Engineer: The binder covers a mostly helical surface of a bacterial N-acetylmuramoyl-L-alanine amidase.

The target sequence is: MNLRGLLFILFFSMFSQLYGDKLFTVIIDPGHGGNNIGATHGDILEKHLTLELSMRIKTFFDKHPLKNVSIHFTRTGDIDIPVKNRIEMIEKLKPDFFITIHFNSQKLLSTNRGFEIYYPPDKLSDNSDIKAKSYHKANLSFLYGTVFRDLFLKTNLYSVWKLPLNMFTQKHGFLLFDDTTVPGLLLEVAYVSSPEDRACIENPQFMNDTAWFIYEAIKHITKN

The starting minibinder, 63 residues long, is: MDDEIKEILDKILDILFRIIERLNDKLYELLKNGGDAEEIKRLRRIVKILFELLEEVIKMKNQ

Backbone model:
């Protein structure tokens, strides 16, 4: 594509935005639930943390709705949703973006800590349609991921809670990435196995600051 | 770094973000619909260069 073609695409994109308001749909996927308790430490259960954070995100969107943004949740209660059903919900709705929320654990390395961001790899395939969908999904996932990575360093998570950004990388062999066609991120918010991270998790203001961070990242991605 | 320079870099990042997003969508449509092979090749190269530029601007801003 030559410079004239590039300039046309840019102009058309700007023009489209002025005259067409396309809905941007996001699925928030709180990990675990019901009998699938997730990682644990004492009374801390991952399934409760993921739900609490997701409901705080919902509260931010209810109070501060974004123009042309729709937020959906795979669960809003303490229920078990198997991975294949989460995949089915994502593929049926066909959102523009999904965020799956987890809390990490590494009992053998209890000093391991911090916020982690994972995105899907580009899938190698002989099938041209699968290859095209994987490439498009991987590029958008990475692009959206850079917003989370850059914004994280400017939030209370980093500056007040001293939560490090521990990982920003691809995740291979993750079924929500492998078996969906939609751009997505896996957020591992903190390590329940880490005493330092537990001090954050047990404070409701940390959960609120995390929800605000995710809300602000979506606001940036959607041009709000 | 000067706050005005940081603000300019933020605007550059937003522009790059939007260009990459649009070109990636165009590339997908070409791949899906069996578009011209040379146009696809050029667009893949452009998208790659823009991602590299995005990362460089992010590095500059965070110094």
């Amino acid at each position: 594509m030559n410079l004239r073609g590039l300039l046309f695409i840019l102009f058309f994109s700007m023009f489209s935005q002025l005259y067409g308001d396309k809905l941007f749909t996001v699925i928030i996927d709180p990990g675990h639930g019901g009998n699938n308790i997730g990682a644990t430490h004492g009374d801390i259960l991952e399934k409760h943390l993921t739900l609490e954070l997701s409901m705080r995100i919902k509260t931010f969107f209810d109070k501060h709705p974004l123009k042309n943004v729709s937020i959906h949740f795979t669960r809003t209660g303490d229920i078990d949703i198997p991975v294949k059903n989460r995949i089915e919900m994502i593929e049926k709705l066909k959102p523009d973006f999904f965020i799956t929320i987890h809390f990490n654990s590494q009992k053998l390395l209890s000093t391991n800590r911090g916020f982690e961001i994972y995105y899907p790899p580009d899938k190698l395939s002989d099938n041209s349609d699968i290859k095209a969908k994987s490439y498009h999904k991987a590029n958008l996932s990475f692009l959206y991921g850079t917003v989370f990575r850059d914004l994280f360093l400017k939030t209370n998570l980093y500056s007040v809670w001293k939560l490090p950004l521990n990982m920003f990388t691809q995740k291979h062999g993750f079924l929500l990435f492998d078996d969906t066609t939609v751009p997505g991120l896996l957020l591992e918010v903190a390590y329940v196995s880490s005493p330092e991270d537990r001090a954050c998790i047990e404070n409701p203001q940390f959960m609120n600051d995390t929800a605000w961070f995710i809300y602000e990242a979506i606001k940036h991605i959607t041009k709000n | 770094m000067d706050d005005e320079i940081k603000e300019i870099l933020d605007k550059i990042l937003d522009i790059l973000f939007r260009i990459i997003e649009r070109l990636n969508d165009k590339l997908y449509e070409l791949l899906k619909n069996g578009g011209d092979a040379e146009e696809i090749k050029r667009l893949r190269r452009i998208v790659k260069i823009l991602f590299e530029l995005l990362e460089e601007v992010i590095k500059m801003k965070n110094q």

What does that surface offer?

Analyst: A hydrophobic centre at Leu143, Tyr144 and Val147, flanked by Tyr135, His136 and Asn139 on one side and by Arg149, Asp150 and Lys154 on the other. Residues numbered up to 63 are the binder's unless I say otherwise; higher numbers are the target's. All structures and effects on binding here are computed, not measured. Each design is compared with its parent, the best design so far.

Engineer: Phe51, in the binder's second helix, rests against target Asn139, Phe142 and Leu143. Where does F51K stand relative to the parent?

Analyst: Ahead in predicted binding, so it carries forward. Lys51 keeps Phe142 and hydrogen-bonds to Asn139, probably suiting this partly polar spot with its greasy stem and charged tip. Elsewhere, Asp10 gains a salt bridge to Lys154, while Glu21 and Asn62 lose hydrogen bonds, so the cause may not be purely local.

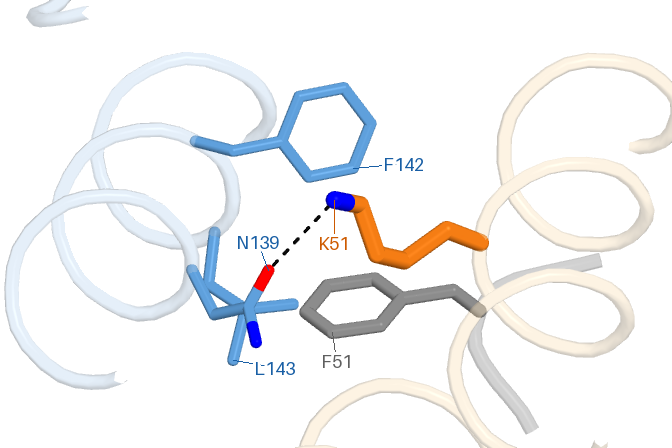
F51K, with the old side chain gray, the new one orange, and target Asn139, Phe142 and Leu143 blue. These views use one predicted model apiece and draw its polar contacts as dashes; a bond that most other predictions lack is treated as absent in the text.

Engineer: In the first helix, Asn24 hydrogen-bonds to target Asn139 and the His136 backbone, and Asp25 bonds to His136. What's the verdict on N24M+D25Y?

Analyst: Unfavourable, with much weaker predicted binding. Met24 touches Asn139, Tyr25 touches His136, and both reach Leu140, but those hydrogen bonds vanish. Packing seems a poor substitute, though neither mutation can be blamed alone.

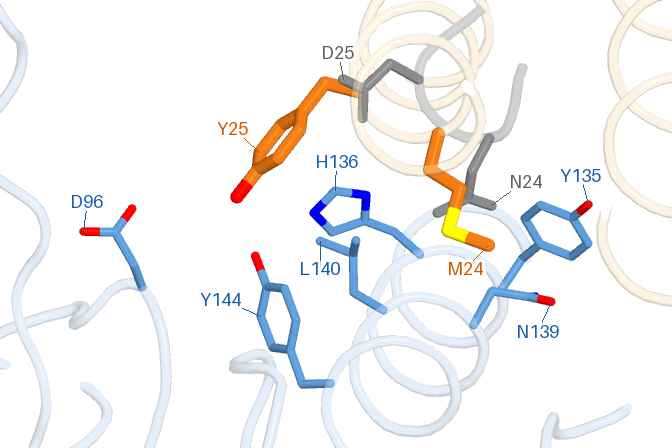
N24M+D25Y beside target His136, Asn139 and Leu140.

Engineer: Arg44, in the second helix, lies against target Tyr135. R44W: keep or toss?

Analyst: Toss; modelled binding worsens sharply. Trp44 still meets Tyr135, and the contacts don't explain the drop.

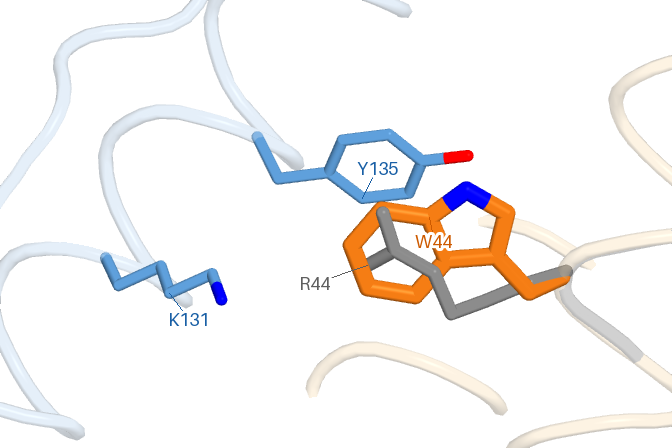
R44W near target Lys131 and Tyr135, with the old binder laid onto the new pose.

Engineer: First-helix Phe17 sits on target Leu143, Tyr144 and Val147, while Asn24 bonds to His136 and Asn139. Does F17M+N24E favour binding or disfavour it?

Analyst: The prediction strongly disfavours it. No reliable bound arrangement emerges, so the new contacts are unknown. Disturbing an aromatic anchor and a polar one together may be too much.

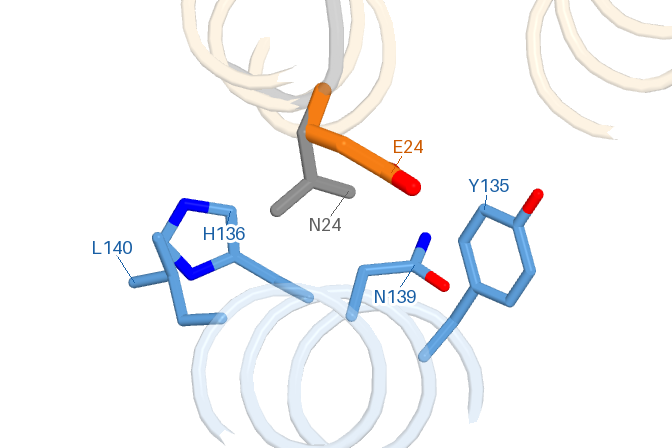
N24E near target His136 and Asn139, with the variant laid onto the parent's pose.

Engineer: Leu54, in the second helix, contacts target Thr146. Predict which way L54H shifts affinity.

Analyst: Downward; affinity likely drops a long way. His54 still reaches Thr146, but Ile58 loses that residue and Asn62 loses Leu153. A polar ring may unsettle how this end of the helix lies.

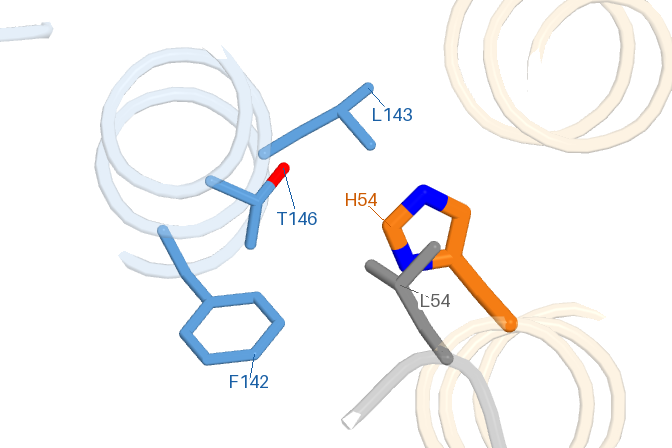
L54H beside target Phe142, Leu143 and Thr146.

Engineer: First-helix Glu21 only grazes target Leu140 and Leu143. What's your best estimate: does E21W strengthen, weaken or preserve binding?

Analyst: Weakens, by this estimate. Trp21 does settle against both leucines, so added contact isn't sufficient. Its large ring may fit awkwardly.

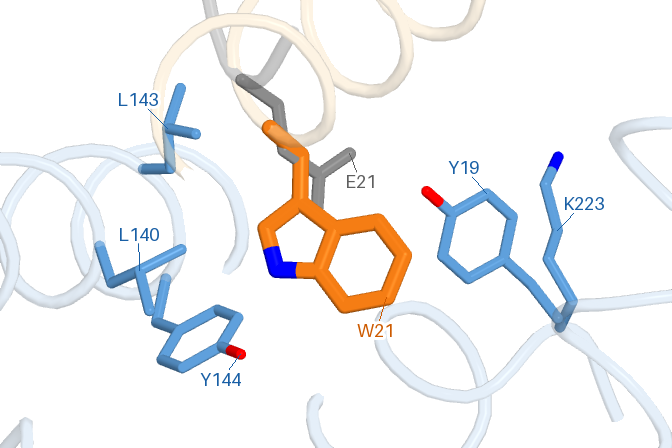
E21W among target Leu140, Leu143 and Tyr144.

Engineer: Back to Leu54, against target Thr146. Where does L54N stand relative to the parent?

Analyst: Behind in predicted binding. Asn54 hardly reaches Thr146, and Ile58 and Asn62 lose the same contacts as with histidine. Both polar replacements suggest that leucine's hydrophobic shape helps seat the helix.

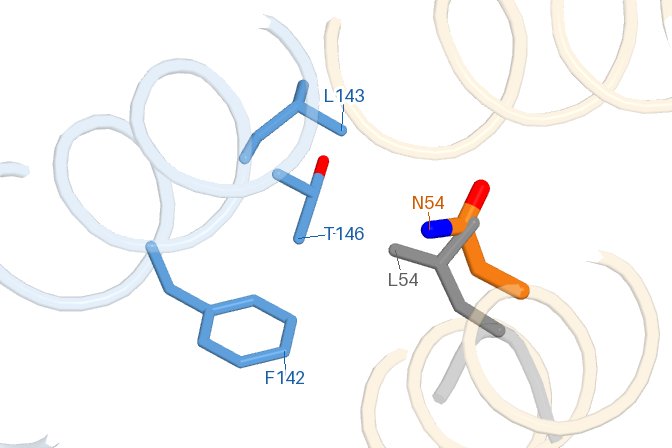
L54N beside target Phe142, Leu143 and Thr146.

Engineer: Phe17 covers target Leu143, Tyr144 and Val147. What's the verdict on F17Y?

Analyst: Unfavourable, with far weaker computed binding. Tyr17 hydrogen-bonds to Thr146 but leaves Tyr144, and the Asp10 salt bridge and Leu54 contact disappear. Accommodating the hydroxyl probably shifts the binder.

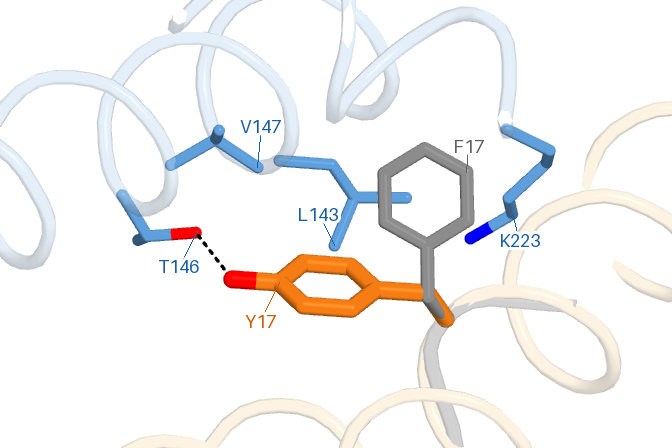
F17Y near target Leu143, Thr146 and Val147, with the old binder laid onto the new pose.

Engineer: Tyr28, in the first helix, spans target Ala132, Lys133 and His136. Y28M: keep or toss?

Analyst: Toss; predicted binding is much worse. Met28 retains Ala132 and His136 but loses Lys133. A flexible chain probably cannot cover this patch as a broad ring does.

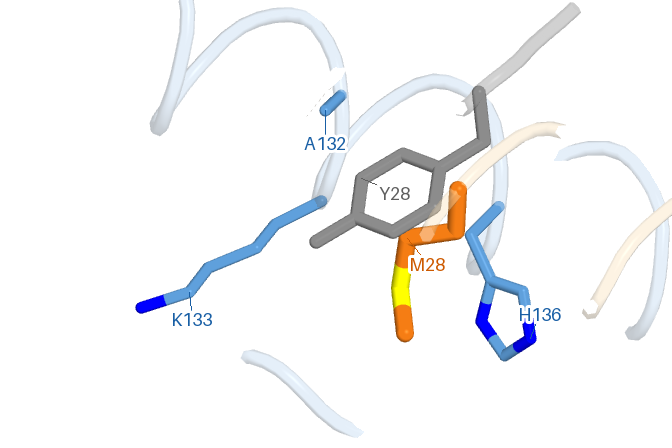
Y28M beside target Ala132, Lys133 and His136.

Engineer: First-helix Ile20 leans on target Leu143. Does I20A favour binding or disfavour it?

Analyst: Favours it in the prediction, and it joins F51K in the parent. Ala20 still touches Leu143. The contacts don't show why it helps, but a smaller side chain may relieve crowding.

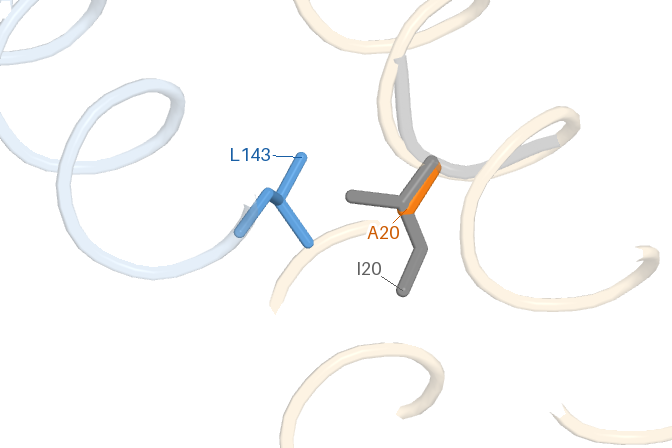
I20A against target Leu143, with the old binder laid onto the new pose.

Engineer: Binder Arg22, in the first helix, now touches target Ser13, and Leu43, in the second, brushes target Met1. Which way does R22M+L43P shift affinity?

Analyst: Downward; affinity likely falls steeply. Neither new residue holds a lasting target contact. Proline tends to break helices, a plausible cause, although its effect isn't isolated.

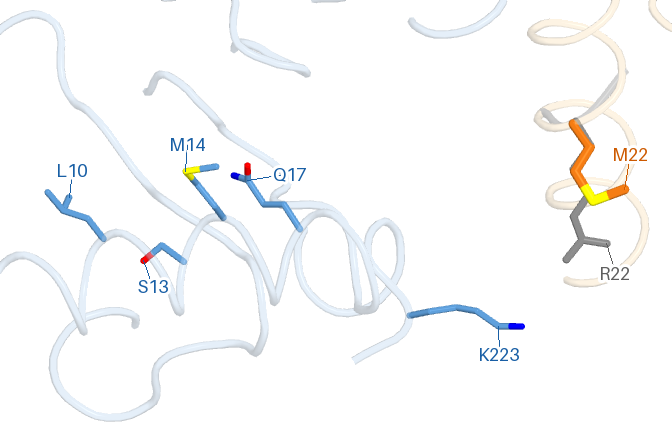
R22M near target Leu10, Ser13, Met14 and Gln17.

Engineer: Arg22 meets target Ser13, while Lys51 bonds to Asn139 and lies along Phe142. Would you estimate that R22N+K51H strengthens, weakens or preserves binding?

Analyst: Weakens it greatly, by this estimate. Asn22 bonds to the backbone of target Ser13. His51 touches Asn139 and Phe142 without lysine's hydrogen bond, and Asn24 loses hold of His136. Those losses may explain it, but the mutations aren't separated.

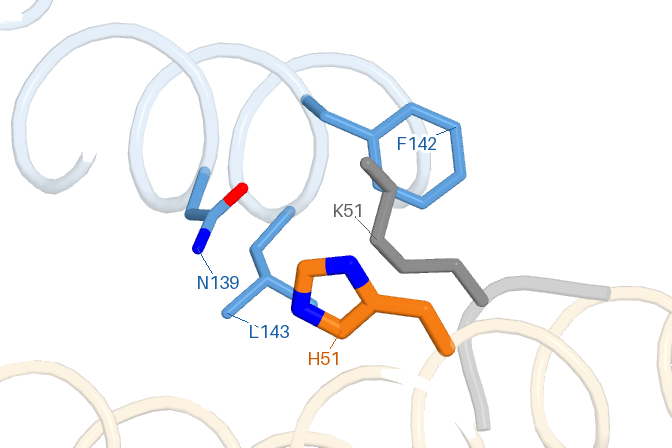
K51H beside target Asn139, Phe142 and Leu143.

Engineer: Arg44 still rests on target Tyr135 in the parent carrying Ala20. R44W here: keep or toss?

Analyst: Toss; expected binding worsens. Trp44 again keeps Tyr135, leaving no explanation in the contacts. Arginine's charge or flexibility may matter.

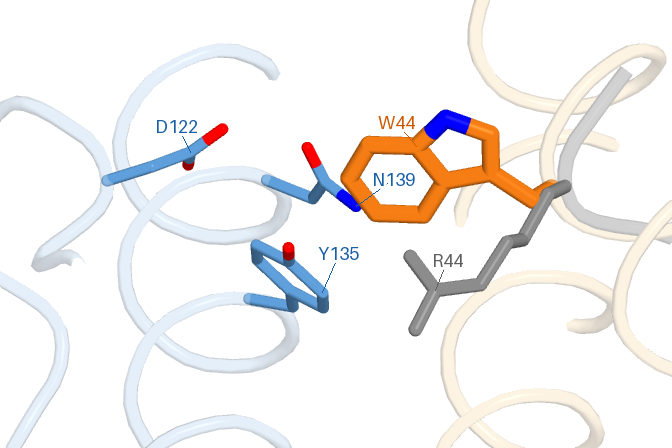
R44W near target Asp122, Tyr135 and Asn139.

Engineer: First-helix Ile19 touches target Leu10, and Tyr28 covers Ala132, Lys133 and His136. Does I19K+Y28A favour binding or disfavour it?

Analyst: Strongly disfavours it, as modelled. Lys19 finds no stable partner, and Ala28 reaches only His136. Losing the ring is a likely cost, consistent with Y28M, though I19K may contribute.

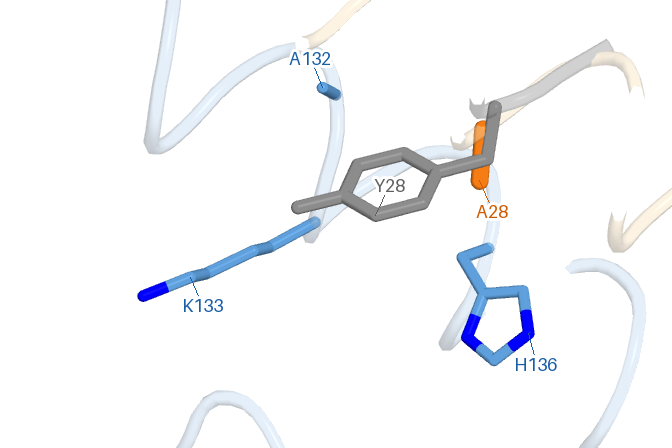
Y28A beside target Ala132, Lys133 and His136.

Engineer: Asn24 bonds to target His136 and Asn139, and second-helix Arg42 skims target Met1. Predict the direction in which N24S+R42E shifts affinity.

Analyst: Neither direction; affinity is likely about the same, and the parent stays. Ser24 loses the hydrogen bonds, while Glu42 settles against target Met1. A gain might offset a loss, but this pair can't establish that.

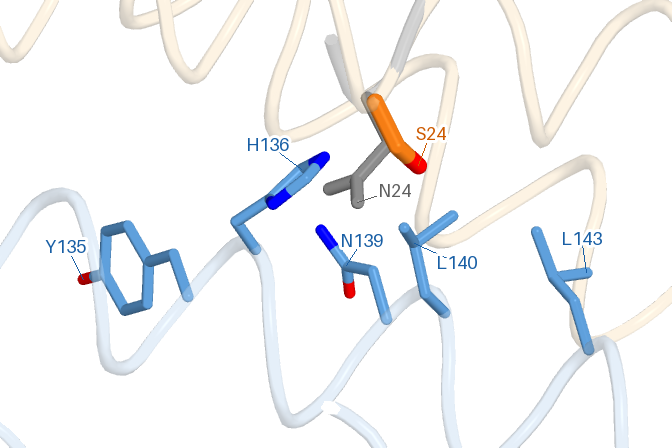
N24S near target His136, Asn139, Leu140 and Leu143.

Engineer: First-helix Leu27 touches target Tyr135. Second-helix Glu55 contacts Phe142 and forms a salt bridge with Arg149. Does L27W+E55D strengthen, weaken or preserve binding?

Analyst: Strengthens, by this estimate, and both mutations carry forward. Trp27 spreads across Ala132, Tyr135 and His136, while Asp55 keeps the salt bridge but leaves Phe142. Asp14 gains a hydrogen bond to His220, although Leu31 loses Ala132. Wider aromatic coverage may help, but neither mutation earns the credit alone.

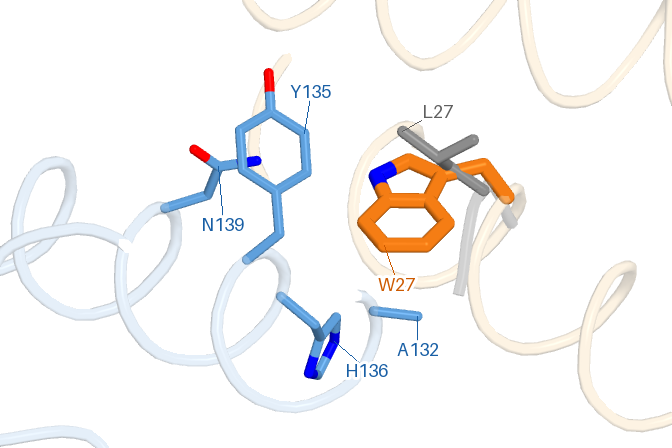
L27W among target Ala132, Tyr135 and His136.

Engineer: Glu21 makes only glancing contact with target Leu140, Leu143 and Tyr144. Where does E21V stand relative to the parent?

Analyst: Ahead in predicted binding, making it the new parent. Val21 nestles against Leu140 and Leu143. Tryptophan reaches the same leucines in an earlier parent, so valine's advantage is probably hydrophobic contact without bulk.

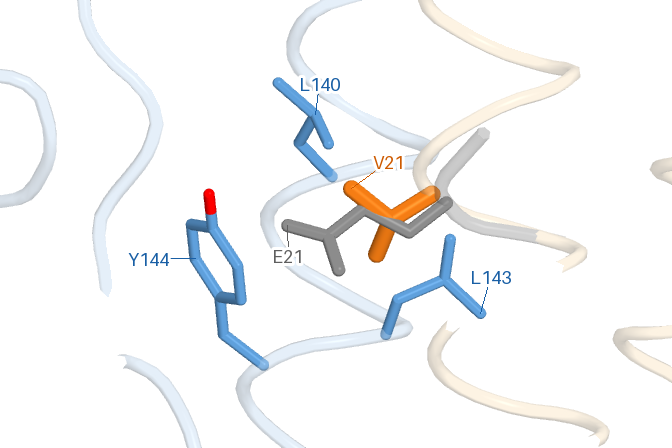
E21V beside target Leu140, Leu143 and Tyr144.

Engineer: Asn24 still bonds to target Asn139 and the His136 backbone. What's the verdict on N24S alone?

Analyst: Unfavourable, with weaker predicted binding. Ser24 only grazes His136, Asn139 and Leu140, and seems too short to make those bonds. The level result for N24S+R42E may reflect compensation by Glu42 or the different parent.

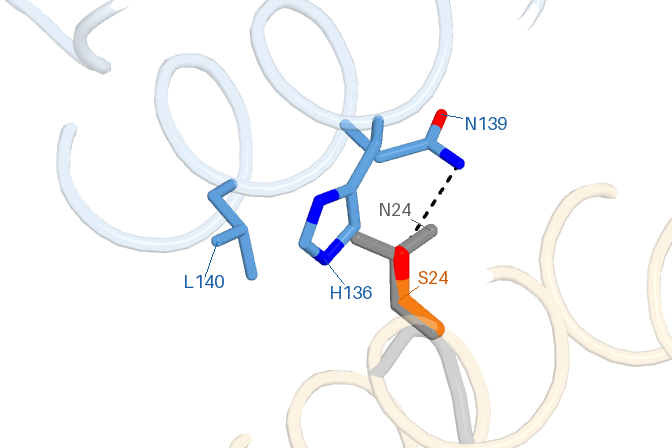
N24S beside target His136, Asn139 and Leu140.

Engineer: Which design is best overall?

Analyst: The one carrying I20A+E21V+L27W+F51K+E55D. It is predicted to bind far better than the start, with a confidently modelled interface.

Its sequence is: MDDEIKEILDKILDILFRIAVRLNDKWYELLKNGGDAEEIKRLRRIVKILKELLDEVIKMKNQ

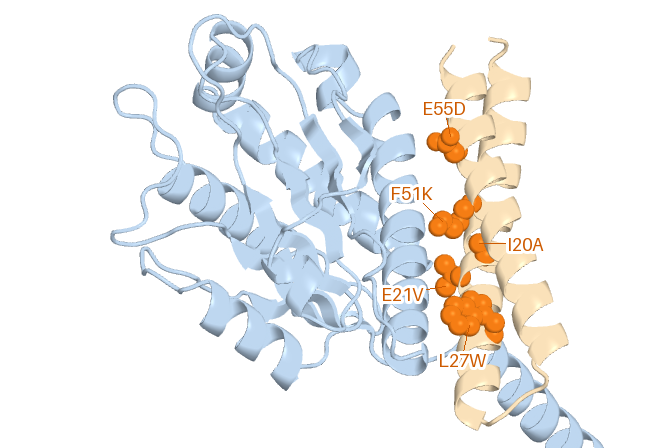
The final complex, with the target pale blue, the binder pale orange, and side chains that differ from the start as orange spheres.

Engineer: What does this target want from a binder?

Analyst: The predictions favour Phe17 on the hydrophobic centre, with small nonpolar Ala20 and Val21 beside target Leu143. Around target Asn139, they favour side chains able to reach it and hydrogen-bond, Asn24 and Lys51. The patch from Ala132 to His136 suits Tyr28's ring and Arg44, while Thr146 suits hydrophobic Leu54. Trp27 on that same patch and Asp55 opposite Arg149 are supported only as a pair.

They argue against a hydroxyl on the ring at binder position 17, tryptophan at 21 or 44, polar residues at 54, and giving up Tyr28's ring or Asn24's hydrogen bonds. Proline within a helix is probably best avoided too. On this surface, the predictions favour a side chain that fits over one that merely adds contact.